Client: Which surface of the target does my nanobody cover?

Consultant: A patch of helices and neighbouring loops in the N-terminal half of this DUF4364 family protein from a Clostridiaceae bacterium, where greasy side chains lie among polar and charged ones.

Client: Here is the target: MSNSQLPNAKLIILYILQKLPGISATDLMKQSIDSLYMDYFMFSQAKDELLRDHLMIESVRKGETRKNASGHPVALCDITPEGQSVLNRLLPTLPTAALSYLTAEASKSVINIKKSTEIRAYFEPDADGHYNVHMILKEGERIVANITLNAPTERIAEQMCTRWKSATSDIYATLINQLSEST

And the starting nanobody: QVQLVESGGGLVQTGDSLRLSCAASGRTFSIDTMGWFRQAPGKERELVAAIKWSGGSTYYADFAKGRFTISRDNAKNMLYLRMSSLKPEDTAVYYCAADVKERIGGKLKYTLYWGQGTQVTVSS

The predicted pose of the binder on its target:
Amino acid sequence: MSNSQLPNAKLIILYILQKLPGISATDLMKQSIDSLYMDYFMFSQAKDELLRDHLMIESVRKGETRKNASGHPVALCDITPEGQSVLNRLLPTLPTAALSYLTAEASKSVINIKKSTEIRAYFEPDADGHYNVHMILKEGERIVANITLNAPTERIAEQMCTRWKSATSDIYATLINQLSEST
Amino acid sequence: QVQLVESGGGLVQTGDSLRLSCAASGRTFSIDTMGWFRQAPGKERELVAAIKWSGGSTYYADFAKGRFTISRDNAKNMLYLRMSSLKPEDTAVYYCAADVKERIGGKLKYTLYWGQGTQVTVSS
């Protein structure tokens, strides 16, 4: 499990809490896991550490009538002032792809966390009549992704470039998840 | 579809050791992570330990560190939890769980599968 996945998971949870104060523990879990940046176990670990470090709180409101899957009153989650400070400081370290996902799931709020972000894709023919497809994601001068794949036809190369530009966050998340599980 | 069956629970005394087992069957090649949760009476279910099915990375809750060991046998599709230095506060129903990344309705999603649970009771 990659060390970079857990810190990003924590920031994603804090971001959701900032946008949805008082979100139920069940809904927080659902939104976090549906991001595909963490599974149930990673979410559980990240949440436990956020609670331990006092960056979030979880409580049952007096008079709560809703029940969770265990039959207990639904707990509600909030970010703490300490958690807000951490989020404000570290949110720019999340890849643009992750922020794009979070914006889409929070719906309406457009998050303009401005770093100079560059998403590029282009292709070139190789000597064998195939195509080298270059897919790049940069934040300022930092290369977040620089991927080269060989495609058998120009049509496929064009489609790969179009998909990179339109679905960068989903593609990047898939690659990170697949590759970060190797040891 | 993944089915999980726990075994090995029981009544033990403070300080004893106990080994829980979980047999996985069905589409087990799809399992990404397995682990153990527990639920004490009147409390919410809490993560105990987890292990990546490929590569074997592990995680332990703070209360489990140094006392519990999670392990797997991929050839037998078995997950284990060895618990030592047991305390009365470890009394709970222990659940095996498996997280599977699968495509549902064209979207990739994690699906969590649960076993039936096995009771562990630690007496003073």
């Amino acid at each position: 499990m990659s060390n970079s996945q857990l810190p990003n998971a924590k920031l994603i949870i804090l971001y959701i809490l900032q946008k949805l104060p008082g979100i139920s523990a069940t809904d927080l879990m659902k939104q976090s896991i549906d991001s595909l940046y963490m599974d149930y176990f990673m979410f559980s670990q990240a949440k436990d550490e956020l609670l331990r470090d006092h960056l979030m709180i979880e409580s049952v409101r007096k008079g709560e009538t809703r029940k969770n899957a265990s039959g207990h009153p639904v707990a509600l989650c909030d970010i703490t002032p300490e958690g807000q400070s951490v989020l404000n400081r570290l949110l720019p370290t999340l890849p643009t792809a992750a922020l794009s996902y979070l914006t889409a799931e929070a719906s309406k709020s457009v998050i303009n966390i401005k770093k100079s972000t560059e998403i590029r894709a282009y292709f070139e023919p190789d000597a064998d009549g195939h195509y080298n497809v270059h897919m790049i994601l940069k934040e300022g001068e930092r290369i977040v992704a620089n991927i080269t794949l060989n495609a058998p036809t120009e049509r496929i190369a064009e489609q790969m470039c179009t998909r990179w530009k339109s679905a960068t966050s989903d593609i990047y998340a898939t690659l990170i998840n697949q590759l970060s599980e190797s040891t | 579809q993944v089915q999980l069956v726990e075994s090995g629970g029981g009544l033990v005394q403070t300080g004893d050791s106990l080994r829980l087992s979980c047999a996985a069957s069905g589409r087990t090649f799809s399992i990404d992570t397995m682990g153990w949760f527990r639920q004490a009476p009147g409390k919410e279910r809490e993560l105990v330990a987890a292990i990546k099915w490929s590569g074997g990375s592990t995680y332990y809750a703070d209360f489990a560190k140094g006392r519990f060991t999670i392990s797997r046998d991929n050839a037998k599709n078995m997950l284990y939890l060895r618990m030592s230095s047991l305390k009365p506060e470890d009394t709970a129903v222990y659940y095996c769980a498996a997280d599977v990344k699968e495509r549902i309705g064209g979207k990739l999603k994690y699906t969590l599968y649960w076993g039936q649970g096995t009771q562990v009771t630690v007496s003073s």

Consultant: I number both sequentially, without an antibody scheme. Every structure and every shift in binding here is a computed prediction that no measurement has confirmed. Each candidate is built on and compared with the best design so far, the template, and all changes are in the binder.

Client: Would you expect G55F/L112F to push affinity up or down? G55 in CDR2 has no steady contact, while L112 in CDR3 rests against target Y40 and F41.

Consultant: Far down, by prediction. No reliable pose emerges. Either new ring might crowd its surroundings, but the pair doesn't tell us which.

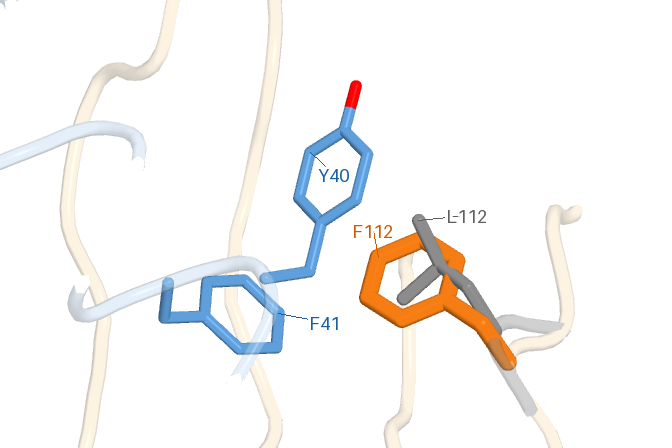
L112F overlaid on the earlier pose near target Y40 and F41, with the old side chain gray, the new one orange and target residues blue. Here and below, any dashes link polar atoms that lie close in one sampled model; the text goes by what most predictions agree on, which may be fewer bonds.

Client: What happens with D99I/L108G in CDR3? D99 lies against target D39, Y40 and F41, hydrogen-bonding to the Y40 backbone, and L108 touches target L36.

Consultant: Predicted binding deteriorates sharply, and the complex becomes uncertain. Isoleucine removes a like charge beside target D39 but cannot make the side-chain hydrogen bond, and glycine gives up a greasy contact. Either loss could matter.

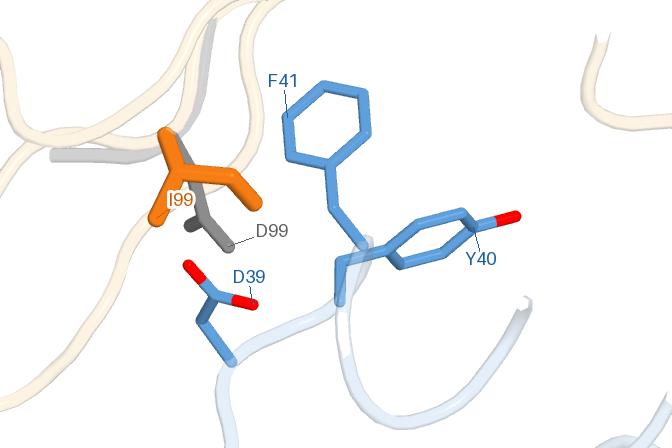
D99I overlaid on the earlier pose beside target D39, Y40 and F41.

Client: Can G55A/K101E out-bind the template? Neither G55 nor K101, in CDR3, touches the target steadily.

Consultant: No, it is predicted to fall far short, with no dependable placement. The contacts don't explain this, though loop shape or the charge reversal might.

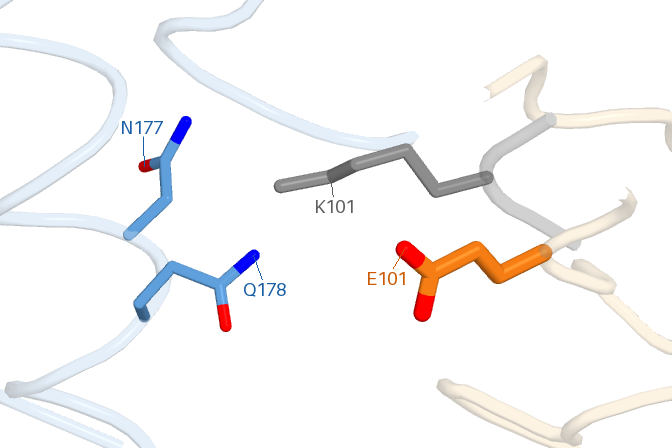
K101E overlaid on the earlier pose, with target N177 and Q178.

Client: Is binding gained or reduced with G35L/S54N? G35 in CDR1 grazes target F41, and S54 in CDR2 has no regular partner.

Consultant: Greatly reduced in the model, which finds no convincing arrangement. Having no side chain, G35 may leave room for the target's ring that leucine would fill, although S54N could contribute.

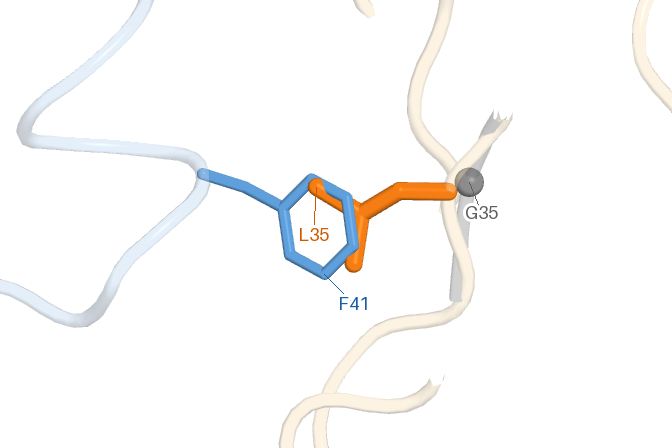
G35L overlaid on the earlier pose next to target F41.

Client: Does D99S/Y110F move affinity up or down? D99 sits by the similarly charged target D39, and Y110 in CDR3 spans target I33, L36, M38 and D39.

Consultant: Up, as computed, so this becomes the template. S99 gives up target Y40 but hydrogen-bonds to D39 and still touches F41, while F110 keeps the tyrosine's partners. Trading repulsion for a hydrogen bond plausibly helps, and losing a hydroxyl may suit the mostly greasy patch.

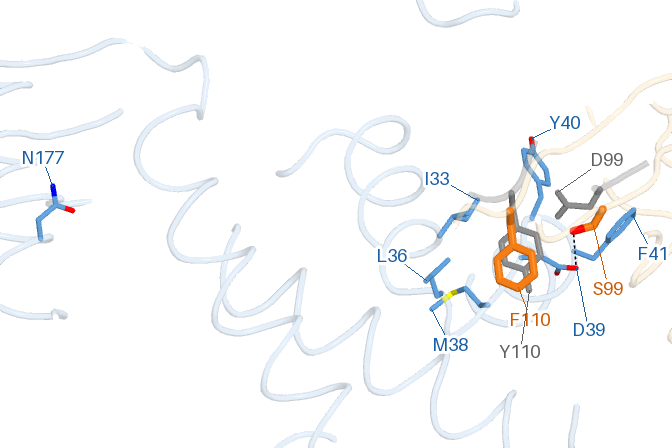
Y110F and D99S with target I33, L36, M38, D39, Y40 and F41.

Client: How does binding respond to A50M/K109G? A50 in CDR2 meets target F41, and K109 in CDR3 just brushes target L36.

Consultant: It probably deteriorates. M50 and G109 keep those contacts, but binder L108 loses target L36, and binder F110 loses target I33. Glycine may loosen CDR3, or methionine may shift the docking.

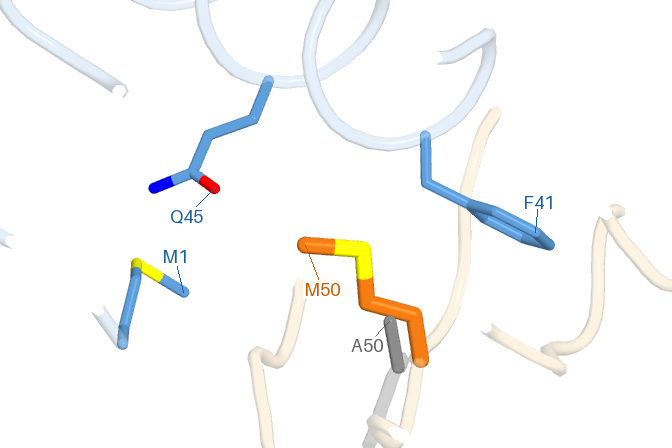
A50M with target M1, F41 and Q45.

Client: Could M34L/S99D beat the template? M34 in CDR1 hardly reaches target F41, and S99 hydrogen-bonds to target D39.

Consultant: No, the prediction has it falling short. L34 remains marginal, while D99 regains the bond to the target Y40 backbone but again sets acid beside acid at D39. That supports serine here, though M34L clouds the comparison.

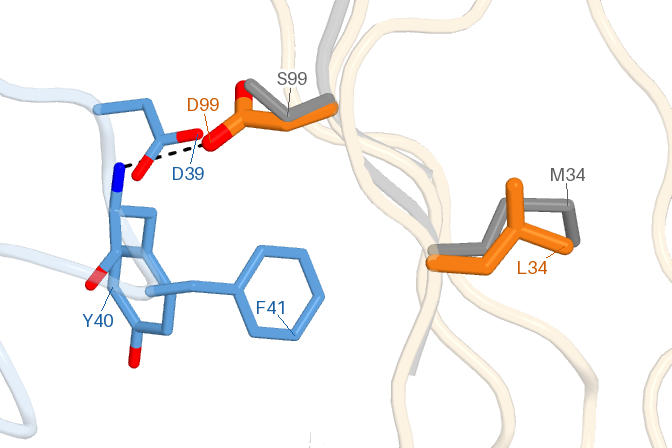
S99D and M34L near target D39, Y40 and F41.

Client: Do we gain or lose with G35Q/L112I? G35 skims target F41, and L112 leans on target Y40 and F41.

Consultant: A heavy predicted loss, with no trustworthy pose. Crowding at binder position 35 is again a suspect, but isoleucine's branch near the backbone could also fit poorly.

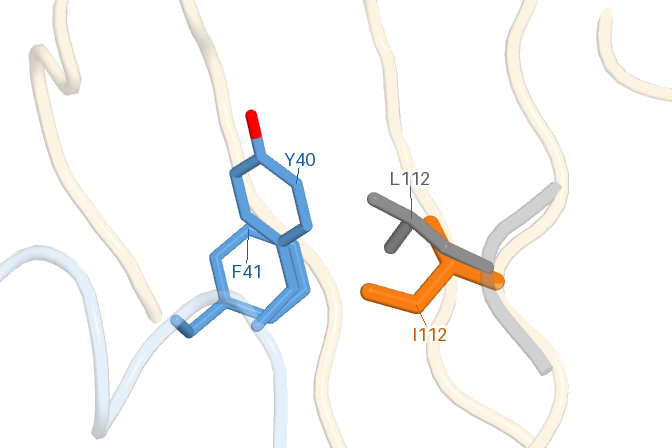
L112I overlaid on the earlier pose by target Y40 and F41.

Client: Which way would K52S/A97L push affinity? K52 in CDR2 lightly touches target M1, and A97 at the base of CDR3 sits against target F41.

Consultant: Steeply down, the model suggests, and it cannot settle on a complex. Leucine may intrude where the target's ring fits against alanine, though losing the lysine could matter too.

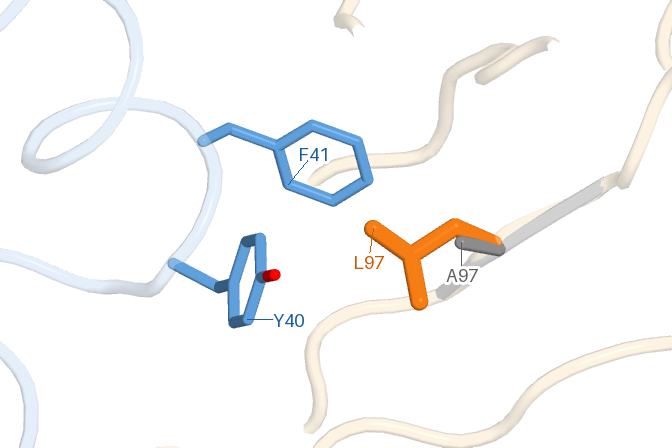
A97L overlaid on the earlier pose near target Y40 and F41.

Client: What does L112M do to binding? The leucine lies against target Y40 and F41.

Consultant: Binding probably improves, and we carry it forward. M112 touches the same rings, and as the only change it earns the credit. Its flexible, unbranched chain may follow them more closely than leucine does, with sulfur that interacts well with aromatics.

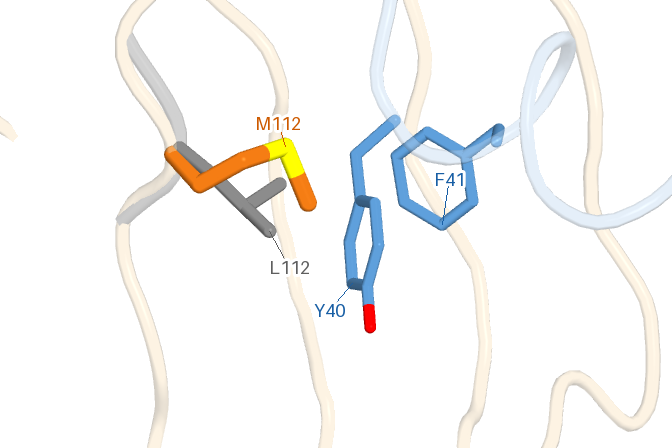
L112M against target Y40 and F41.

Client: Can S57Q/L108F outdo this template? S57 in CDR2 hydrogen-bonds to the backbone of target M1, and L108 rests on target L36.

Consultant: No, it is expected to bind less well. Q57 loses that bond and only grazes target S2, while F108 scarcely reaches L36. Binder F110 also loses target I33 and L36, so the larger neighbour may be unseating it.

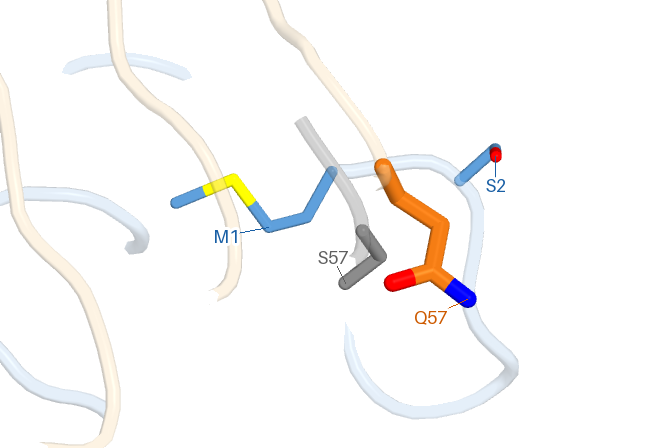
S57Q near target M1 and S2.

Client: Is binding gained or reduced by K52N/F110L? K52 brushes target M1, and F110 covers target I33, L36, M38 and D39.

Consultant: Much reduced, by prediction. N52 still brushes M1, but L110 retains only D39. Leucine seems too small to span the greasy patch that tyrosine and phenylalanine both reach, although K52N may share the cost.

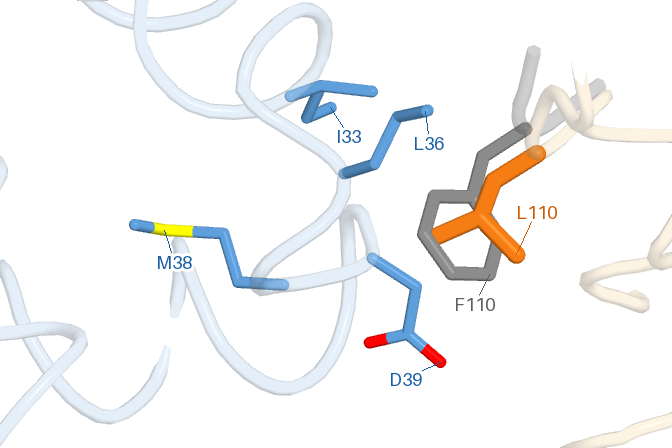
F110L with target I33, L36, M38 and D39.

Client: What's your view of A50Y/Y59S in CDR2, up or down? A50 touches target F41, and Y59 lies along target M1 and Q45.

Consultant: Up in the model, making it the new template. Y50 contacts target F41 and Q45 and hydrogen-bonds to N3 and Q45, while S59 only skims the latter pair. In the binder's framework, F37 gains target S44 and L47 loses F41. Tyrosine offers both a ring and a polar tip to this mixed surface, and shrinking residue 59 may make room for it.

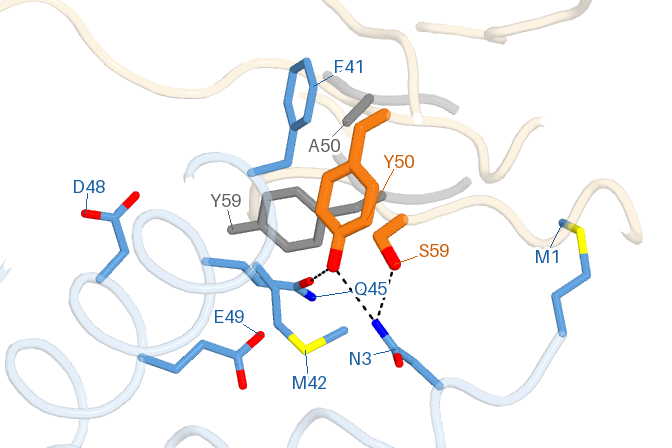
A50Y and Y59S with target M1, N3, F41 and Q45.

Client: What follows from D32G/G35L in CDR1? D32 is near the like charge of target D39, and G35 just reaches target F41.

Consultant: Predicted binding worsens greatly, leaving no credible pose. Any relief from removing the acid is hidden. Every candidate that enlarges G35 has fared this way, suggesting a tight space, though each has had a second change.

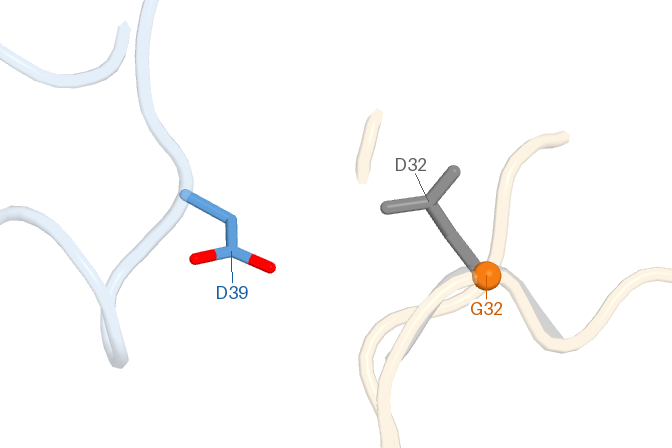
D32G overlaid on the earlier pose near target D39.

Client: Can A97F/A98F in CDR3 bind better than the template? A97 contacts target F41, and A98 touches it faintly.

Consultant: No, it falls far short in the prediction, and its placement is unresolved. As with A97L, added bulk may deny F41 its space, or the rings may disturb the nanobody's own fold.

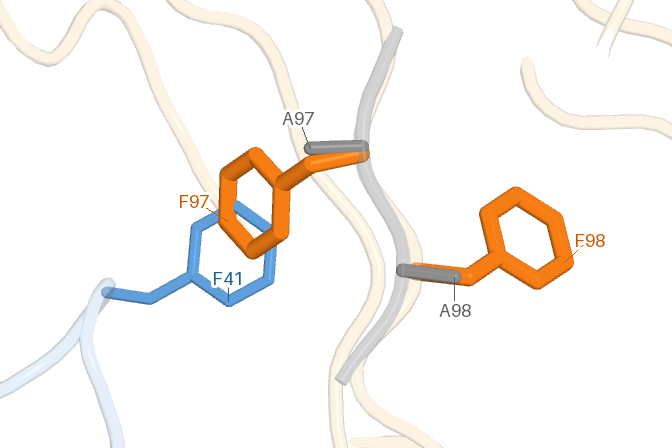
A97F and A98F overlaid on the earlier pose around target F41.

Client: Gain or loss with T33E? T33 in CDR1 hydrogen-bonds to target D39 and touches F41.

Consultant: A computed loss. E33 keeps F41 but replaces the hydrogen bond with a negative charge near D39. This lone change is the clearest hint that the target's aspartate prefers a donor to another acid.

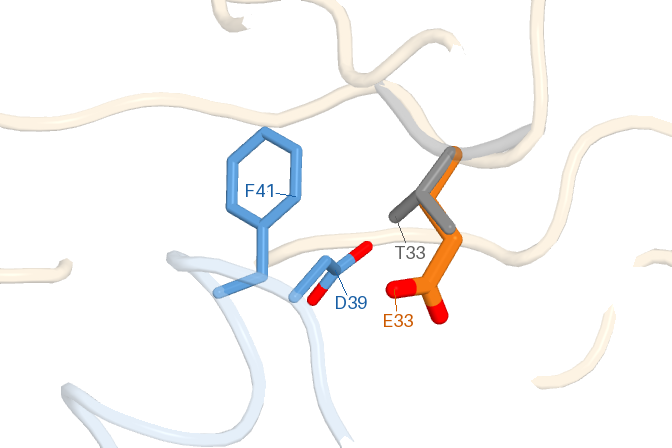
T33E by target D39 and F41, with the old binder laid onto the new pose.

Client: Would A98M raise or lower affinity? A98 has only that faint contact with target F41.

Consultant: Neither, the model suggests, so the template stays. M98 is just as marginal, and a new hydrogen bond from binder S59 to target Q45 brings no evident benefit. The side chain probably points away from the interface, and its tolerance of bulk makes A97F the likelier problem in the earlier pair.

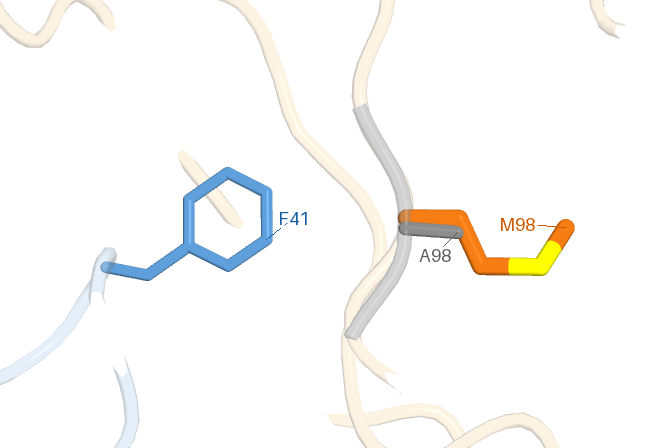
A98M near target F41.

Client: What happens with T33V/S99G? Both original residues hydrogen-bond to target D39 and touch F41.

Consultant: Binding probably deteriorates. V33 keeps F41, G99 only grazes it, and neither bonds to D39. Valine resembles threonine in shape but lacks its hydroxyl, so the pair suggests that the hydroxyls matter, without separating their contributions.

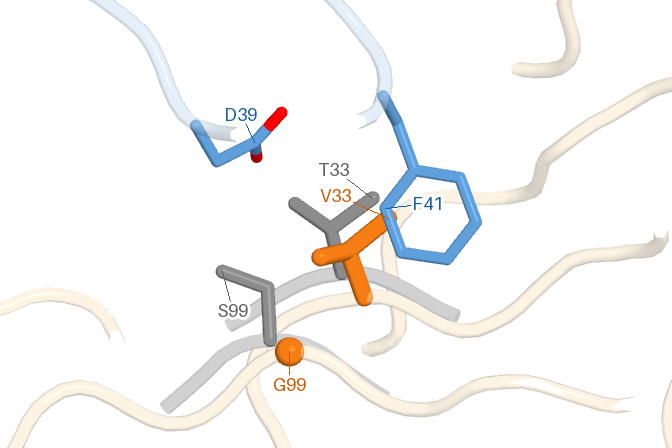
T33V and S99G with target D39 and F41.

Client: Which design comes out best overall?

Consultant: The one carrying A50Y/Y59S/D99S/Y110F/L112M, predicted to bind far better than the start, in a confidently modelled pose: QVQLVESGGGLVQTGDSLRLSCAASGRTFSIDTMGWFRQAPGKERELVAYIKWSGGSTSYADFAKGRFTISRDNAKNMLYLRMSSLKPEDTAVYYCAASVKERIGGKLKFTMYWGQGTQVTVSS

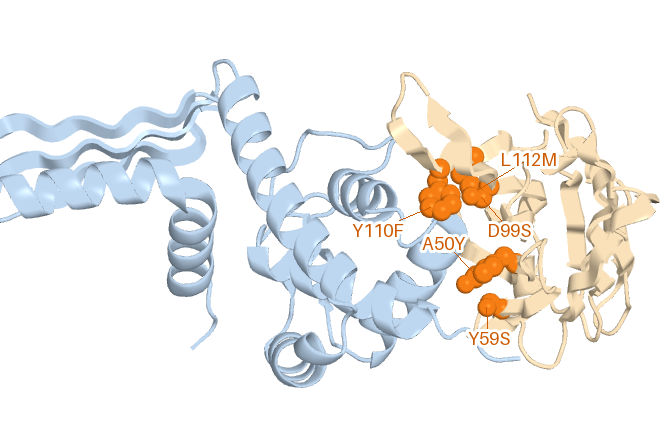
The final complex, with the target pale blue, the binder pale orange and side chains that differ from the start as orange spheres.

Client: So what does this target want from a binder?

Consultant: The predictions favor a close-fitting pocket for target F41, lined by binder T33, F37, Y50, A97, S99 and M112, with positions 35 and 97 kept small. Flexible methionine at 112 suits target Y40 and F41, and binder W114 also meets Y40. Target D39 does best with small hydroxyl side chains at binder 33 and 99.

The greasy stretch of target I33, L36 and M38 favors an aromatic ring at binder 110, with leucine at 108. Target N3 and Q45 suit tyrosine at binder 50, paired with serine at 59. In the framework, binder E44 hydrogen-bonds to target N68 and H72, and binder D62 forms a salt bridge with target R52, though neither is varied here.

The predictions argue against adding acids beside target D39, removing its hydrogen-bond donors, crowding F41 from binder 35 or 97, and pulling CDR3 off the greasy stretch.